User: The target is an alpha/beta fold hydrolase from Actinomycetota: MGGGGGAPLSTARGHRDRRPARGGRARRGGPARGRGHAAGRGRGSVRYVTATDGTLIAYDRFGRRDGPPLLLVQGLGTDSRGWALQRIALGRRYRCLAVDNRGVGGSTNAPHPFDLEQMARDVVSVLDAEEVAAAHVLGASMGGAIGQILAVRHGERVRGLVLACTACRHHEWRRELLAEWAAAVRTRGMSAMSGDGMRWLVGPRFHRRFGPWINLLGRLVLQGEPEHFAAQVDAILALSDDVRFELAGVDAPTLVITGSQDMLTPFGDAEELAEMIPGARLRELRGAAHGLMVEQPNAFNRSVLEFLADVDARAAIR

The starting minibinder is: MRDYDDEDLRDFRDHRDEYRYLIRKYGDREDFRKYFREDFGDYFRHFFDKYPDEFRDDDDFRDLLD

Predicted complex (target, then binder):
């Protein structure tokens, strides 16, 4: 007994793997120092998991520790801080796990190219590290495509599924637009997206209310290095149609939610997605566009909470 | 949207340049024309019919709606 607890790992051999020291010594997210939260109302704490390819994937934990788990997966060029207007409302009910997709936030040293299937496996690695058998999933845009892959490939890990501002396929006009964005970012840097990108992301009501601040908000939301942004675009464009054809087999109760002014993934994309998934519900936020969770946070949060509460209530009746 | 109000008119005015950009760039594509008509057709027709003088120079939009 005494010999077993000692220090088998302290032998020189047990520590020859200097991955932590080699990998720039990710100090396990010095978040141990930032963990000033008391029970129930924590600020998030950043954690890391090693993905299936060895990449470190960062995620933020917040909300109600004894609540049902809820995964939050962001879109292109956006890290977990993009859920800022969701944290309080969702965190009051749910144990939230907000992933920094490879290429953004704390997940910046991912080798590329990579695909959305790997990004879905990254999310599964977060569930495994948190010892979560199944969670609700909220995915926005690219994160909605990742959510679809989770529901199709890893359906046993998905309780309720919320697919926001997303689509199940890539129309040729949108493929061309996204390719142009990747090219622009490669030549002009991330600032290429702060003006033109916001034209596509937020609608006219948000522009009227926050016009002077729009470019600042874009710079805060769209993060990362040009090469990682372009790699995420390439991953989106490489998604094959087989996920779409398998959506008919999704068992998870699903909400599809989109803005009526979304020019990037128009309402027809949301309709198609809702038609492909058995029993999916469809919700439209009038006057919001692609950034609906920021443009109309109260309506968005209410729609998500009402849907997830219904899913939770039905599971309890079993 | 089938029942449009004054805020919808403001939205239409303020977003018109974005719609023009899309139509100029993609308006010859069949897949784009279909989704434009299905997603925004009633919206455009409503305001073009109600305010024809204001939107007189938007013939490309009108052509897509037919």
């Amino acid at each position: 007994m005494g010999g077993g607890g000692g220090a088998p790992l302290s032998t020189a051999r047990g520590h020859r793997d200097r991955r932590p020291a080699r990998g720039g010594r990710a100090r396990r997210g010095g978040p141990a120092r930032g963990r000033g939260h008391a029970a129930g109302r924590g600020r998030g704490s950043v954690r890391y998991v090693t993905a299936t390819d060895g990449t470190l994937i960062a995620y933020d934990r917040f909300g109600r520790r004894d609540g049902p788990p809820l995964l939050l997966v962001q879109g292109l060029g956006t890290d977990s801080r993009g859920w800022a207007l969701q944290r309080i409302a969702l965190g009051r009910r749910y144990r939230c796990l907000a992933v920094d997709n490879r290429g953004v936030g704390g997940s910046t040293n991912a080798p590329h190219p990579f695909d959305l299937e790997q990004m879905a496996r990254d999310v599964v690695s977060v569930l495994d590290a948190e010892e979560v058998a199944a969670a609700h999933v909220l995915g926005a845009s690219m994160g909605g495509a990742i959510g679809q892959i989770l529901a199709v490939r890893h359906g046993e890990r998905v309780r309720g599924l919320v697919l926001a501002c997303t689509a199940c396929r890539h129309h040729e006009w949108r493929r061309e637009l996204l390719a142009e964005w990747a090219a622009a970012v490669r030549t002009r840097g991330m600032s290429a997206m702060s003006g033109d990108g916001m034209r596509w992301l937020v609608g006219p009501r948000f522009h009227r209310r926050f016009g002077p601040w729009i470019n600042l908000l874009g710079r805060l939301v769209l993060q990362g290095e040009p090469e990682h942004f372009a790699a995420q675009v390439d991953a989106i464009l490489a998604l094959s149609d087989d996920v779409r054809f398998e959506l008919a087999g999704v068992d998870a109760p699903t909400l599809v939610i989109t803005g009526s002014q979304d020019m990037l993934t128009p309402f027809g994309d949301a309709e198609e997605l809702a038609e492909m998934i058995p029993g999916a519900r469809l919700r439209e936020l009038r006057g919001a566009a692609h950034g609906l969770m920021v443009e109309q946070p109260n309506a968005f949060n209410r729609s998500v909470l009402e849907f997830l509460a219904d899913v939770d209530a039905r599971a309890a009746i079993r | 949207m089938r029942d449009y109000d004054d805020e919808d008119l403001r939205d239409f005015r303020d977003h018109r340049d974005e719609y023009r950009y899309l139509i100029r760039k993609y308006g010859d594509r069949e897949d784009f024309r279909k989704y434009f008509r299905e997603d925004f057709g009633d919206y455009f027709r409503h305001f073009f019919d109600k305010y024809p003088d204001e939107f007189r120079d938007d013939d490309d939009f009108r052509d897509l709606l037919d």

Model: All structures and binding effects here are model predictions, so experiments might show something different.

User: What does E7→A/Y19→W/F40→Y do to the binder?

Model: In binder helix 1, E7 forms salt bridges with target R205 and R208, and Y19 hydrogen-bonds to target Q261 and rests on M263. In helix 2, F40 grazes target S260, D262 and P266. The mutant is predicted to be neutral, so the start remains the working design. Y40 gains a hydrogen bond to the D262 backbone, perhaps offsetting the lost salt bridges and Q261 bond.

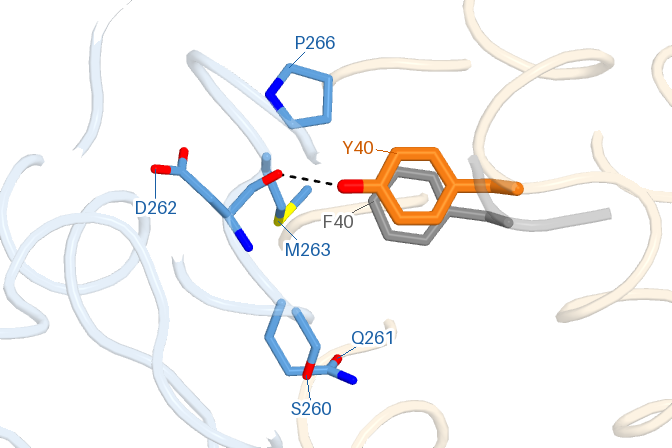
F40→Y beside target D262 and P266, with the old side chain gray, the new one orange and target residues blue. The close-ups each come from a single predicted structure, whose polar contacts are dashed; the text follows the consensus of the predictions, so the two can differ.

User: What about Y19→N/F32→R?

Model: Y19 meets target Q261 and M263, while F32 in helix 2 lies against target W173. This is a far poorer predicted binder, with no reliable placement. Replacing aromatic rings with polar groups probably removes useful hydrophobic contact.

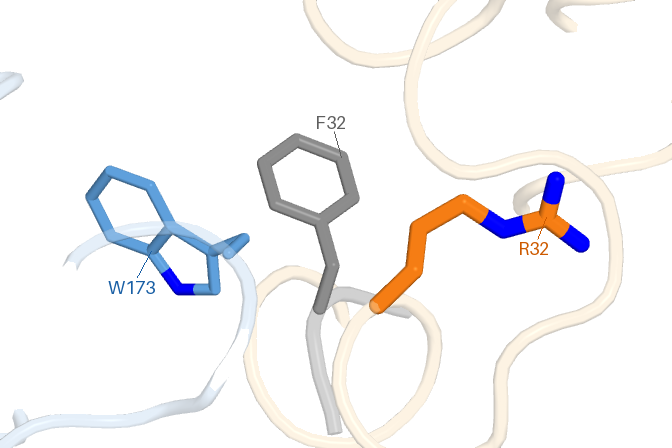
F32→R beside target W173.

User: And Y19→F/F32→Y?

Model: This removes the Y19 hydroxyl near target Q261 and adds one to the ring touching W173. It is expected to reduce affinity. The binding geometry is uncertain, so contacts cannot say which substitution matters.

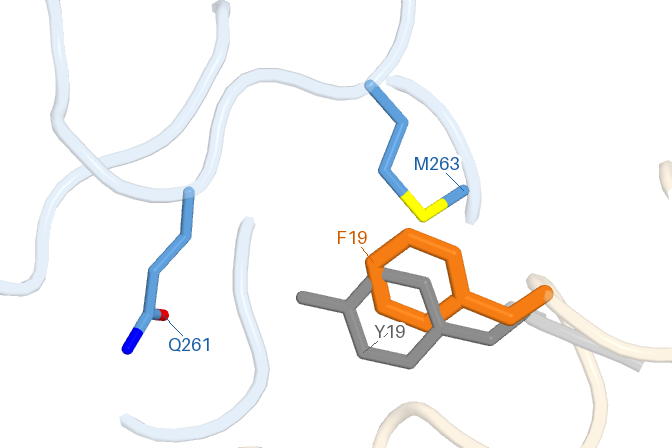
Y19→F with target Q261 and M263.

User: How does D11→A/E18→K/F40→V fare?

Model: In helix 1, D11 pairs with target R205 and R208, and E18 with R199; F40 makes only glancing contact. The combination is computed to be unfavorable. No dependable complex emerges, but losing acids and adding a lysine plausibly suits this arginine-rich surface poorly.

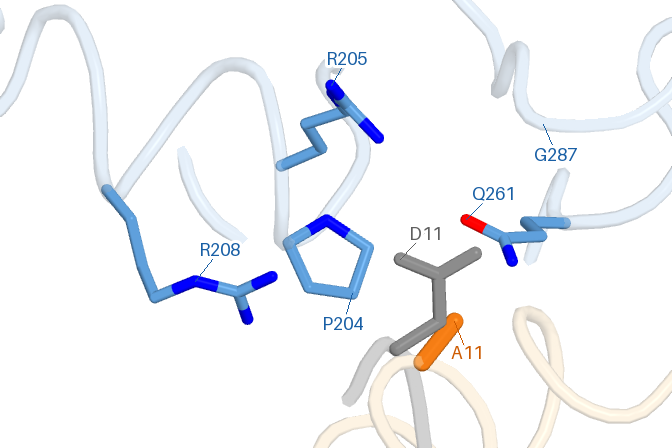
D11→A near target P204, R205 and R208.

User: What happens with H15→Y/R29→Y?

Model: H15 in helix 1 touches target G203, P204 and M263; R29, in the loop between the helices, forms a salt bridge with target E176. Predicted affinity is essentially unchanged, and neither substitution is kept. Y15 adds hydrogen bonds to target H207 and the V202 backbone, but Y29 trades the salt bridge for a hydrogen bond and Y19 loses its bond to Q261. These effects may cancel.

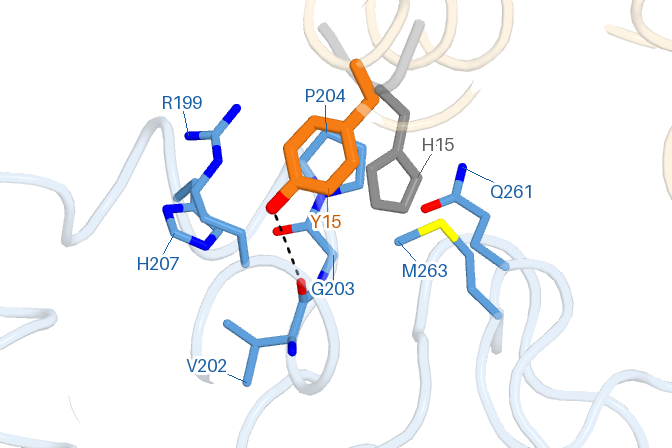
H15→Y among target V202, P204 and H207.

User: What about R10→P/D31→E?

Model: R10 in helix 1 sits against the like-charged target R208, and D31 in helix 2 hydrogen-bonds to the target's E172 backbone. The pair is predicted to be severely damaging and cannot be placed with confidence. Proline may distort the helix, and the longer glutamate may misalign that bond.

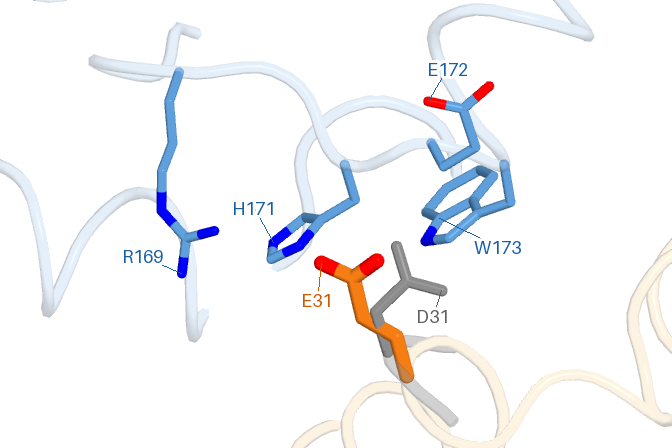
D31→E near target H171, E172 and W173.

User: And D5→E/D11→I?

Model: D5, in the binder's opening loop, pairs with target R286, and D11 with R205 and R208. This mutant is a poorer predicted binder. Its contacts are unresolved, though losing the charge at position 11 is a likely cost.

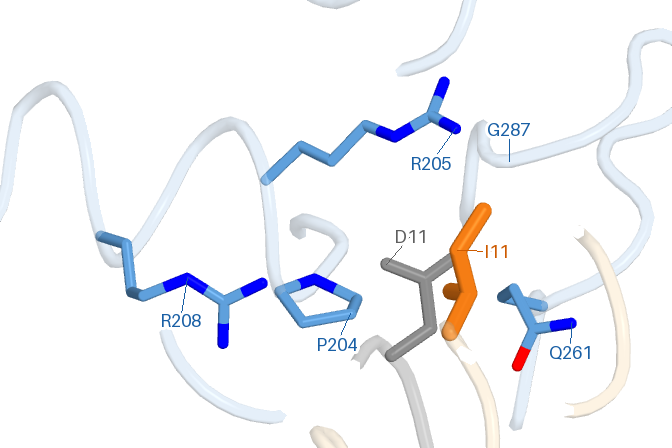
D11→I near target P204, R205 and R208.

User: What does Y4→W/E18→F do?

Model: Loop residue Y4 only brushes target R286, while E18 pairs with target R199 and touches M263. The change is expected to enhance affinity, and this becomes the working design. W4 remains peripheral, whereas F18 lies against target R199, W200 and M263. Its broader hydrophobic contact probably outweighs the lost salt bridge, although the substitutions are not tested separately.

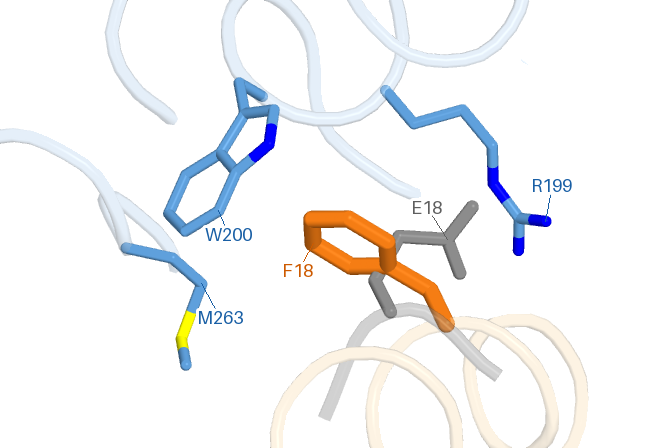
E18→F with target R199, W200 and M263.

User: How about D3→E/R10→P?

Model: The backbone of loop residue D3 hydrogen-bonds to target R286, and R10 adjoins R208. The result is predicted to be deleterious. E3 keeps its bond, but the binder shifts: P10 lies toward target P204 and Q261, and binder E7 and D8 lose salt bridges to R205. Proline may again disturb helix 1.

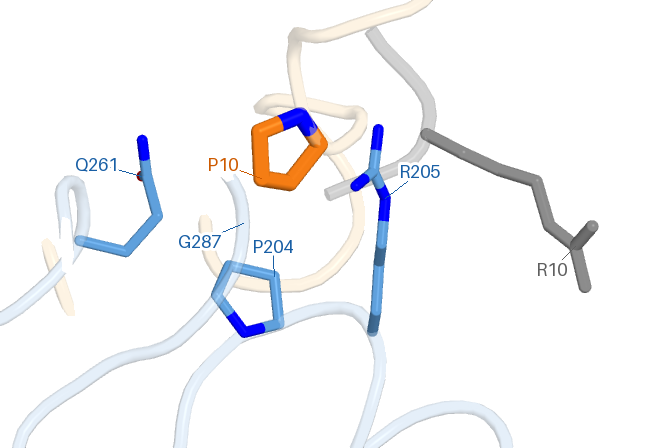
R10→P near target P204, R205 and Q261, with the old binder overlaid on the new pose.

User: What comes of R10→E/H15→W/D39→N?

Model: R10 faces target R208, H15 now touches P204 and H207, and D39 in helix 2 meets target P266 and the G268 backbone. This is a better predicted binder and becomes the working design. E10 turns a like-charge encounter into a salt bridge, W15 spreads across target R199, G203, P204 and H207, and N39 preserves the aspartate's contacts. Charge matching and the larger ring may both contribute.

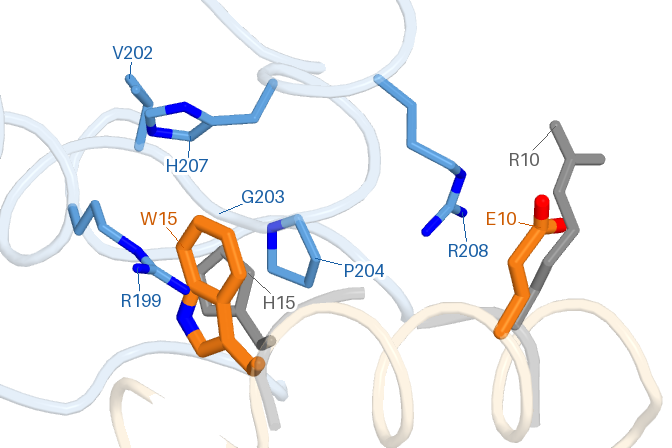
H15→W/R10→E with target R199, P204, H207 and R208.

User: And D11→L/R29→E?

Model: D11 pairs with target R205 and R208; R29 pairs with target E176 and leans on E172 and W173. The mutant is computed to be strongly unfavorable. L11 still touches the arginines but cannot form salt bridges, E10 loses R208, and E29 puts negative charge beside E176. Poorer charge matching at both sites is the likely cause.

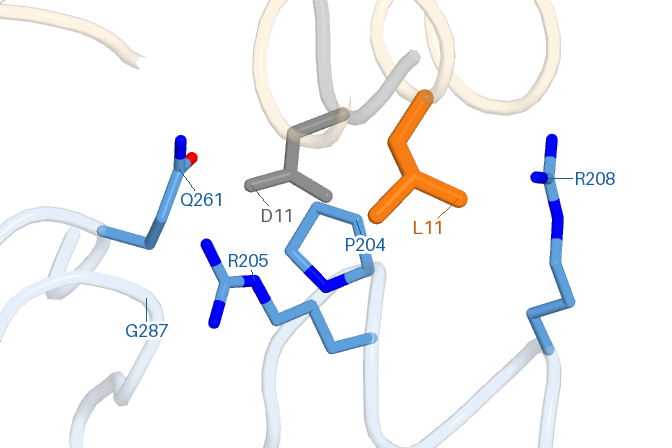
D11→L against target P204, R205 and R208.

User: What about D17→K/Y26→W/R29→Q?

Model: In helix 1, D17 pairs with target R199 and Y26 rests on W173; R29 pairs with E176. These substitutions are expected to reduce affinity. W26 reaches target L177 and W200, and both it and Q29 hydrogen-bond to E176, but K17 has no lasting partner. The added contacts apparently do not repay the lost salt bridges.

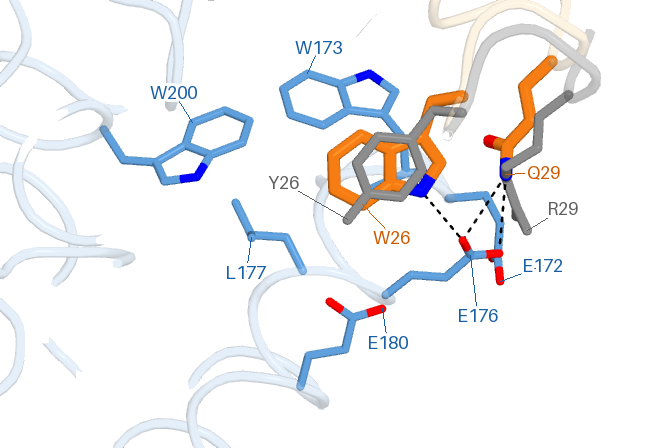
Y26→W/R29→Q among target W173, E176, L177 and W200.

User: How does E10→P/F40→L fare?

Model: E10 pairs with target R208, and F40 now sits against M263 and P266. The prediction is a much poorer binder. P10 touches target P204 instead, D11 loses its hold on P204 and R205, and L40 scarcely reaches M263. Every mutant with P10 fares worse, suggesting helix disruption, though each carries another substitution too.

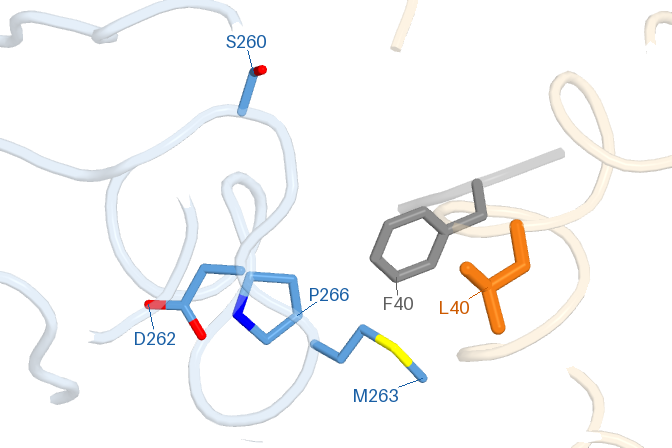
F40→L near target M263 and P266.

User: What does E7→Y/D17→S/F18→K do?

Model: E7 and D17 pair with target R205 and R199 respectively, and F18 covers R199 and W200. The set is predicted to be damaging. Y7 turns to target S260, Q261 and R286, S17 hardly meets R199, and K18 lies against that arginine. Binder D8 also loses its salt bridges. Making helix 1 less acidic probably hurts.

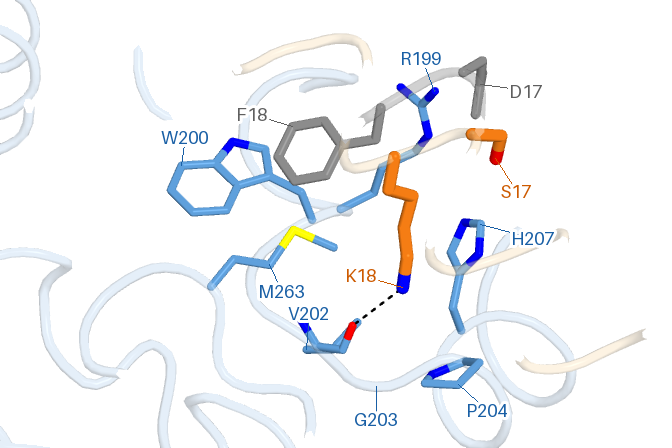
F18→K/D17→S near target R199, W200 and H207.

User: And E10→D/N39→I?

Model: E10 pairs with target R208, while N39 touches P266 and hydrogen-bonds to the G268 backbone. This pair is computed to be unfavorable. D10 makes only a backbone hydrogen bond to R208, and I39 contacts target P266 and F267 without bonding to G268. Both reach at position 10 and polarity at 39 may matter.

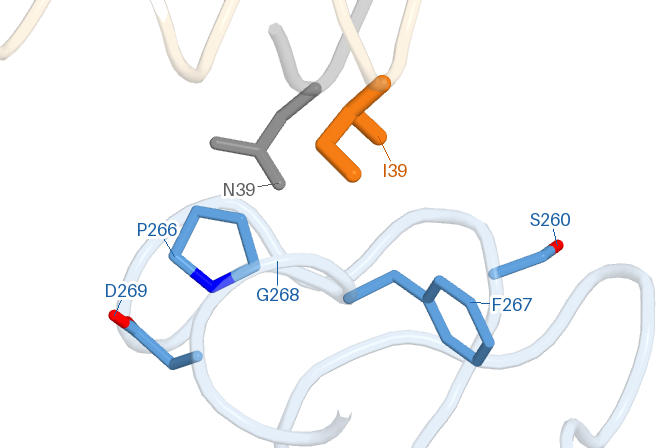
N39→I beside target P266, F267 and G268.

User: What happens with L22→A/Y35→Q?

Model: L22 in helix 1 touches target W200; Y35 in helix 2 lies against target W173 and P266 and hydrogen-bonds to the M263 backbone. The mutant is predicted to be beneficial and becomes the working design. A22 retains the W200 contact, Q35 hydrogen-bonds to target H171, W173 and D269, and F18 gains contact with D196 and M263. Glutamine seems to suit this polar patch, while alanine may let neighbors settle closer.

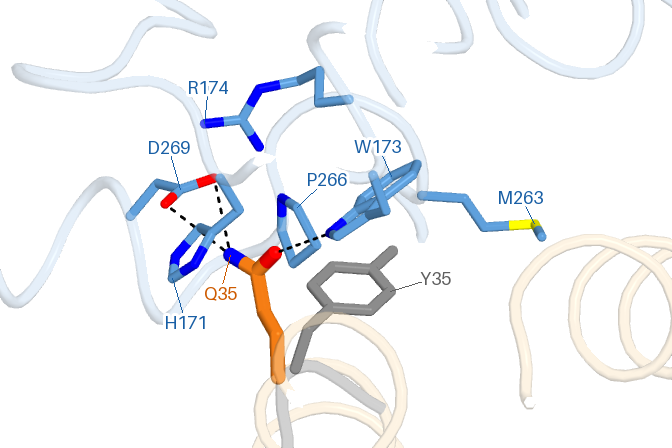
Y35→Q among target H171, W173, P266 and D269.

User: Which design is best overall?

Model: The one carrying Y4→W/R10→E/H15→W/E18→F/L22→A/Y35→Q/D39→N, a far better predicted binder than the start, with a confidently modelled interface: MRDWDDEDLEDFRDWRDFYRYAIRKYGDREDFRKQFRENFGDYFRHFFDKYPDEFRDDDDFRDLLD

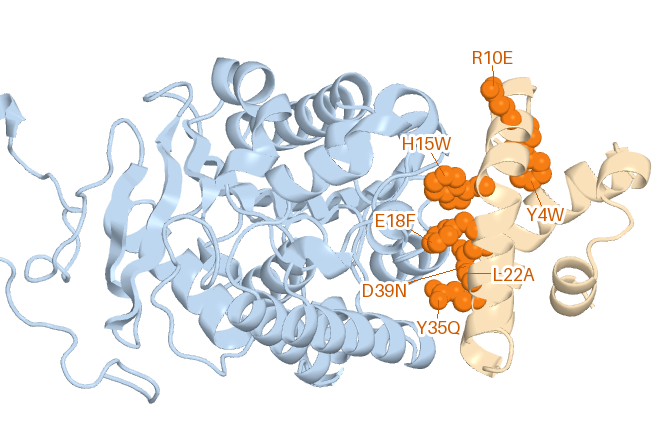
The whole final complex, with the target pale blue, the binder pale orange and side chains that differ from the start as orange spheres.

User: What does this target want from a binder?

Model: The predictions favor an acidic first helix, with binder E7, D8, E10, D11, D14 and D17 facing target R199, R205, R208 and R286. Farther along, the charges reverse: binder K25 and R29 meet target E180 and E176.

They also favor aromatic side chains: W15 over target G203, P204 and H207, F18 on W200, Y19 and F40 on M263, and Y26 and F32 on W173. A small residue suffices at binder position 22. Amides suit positions 35 and 39, where they hydrogen-bond to the patch formed by target H171, W173, G268 and D269.

The predictions argue against proline at binder position 10, nonpolar replacements for D11, lysine near target R199, acid near target E176, and changing Y19 and F32 together. Since every mutant combines substitutions, these preferences at single positions remain inferences.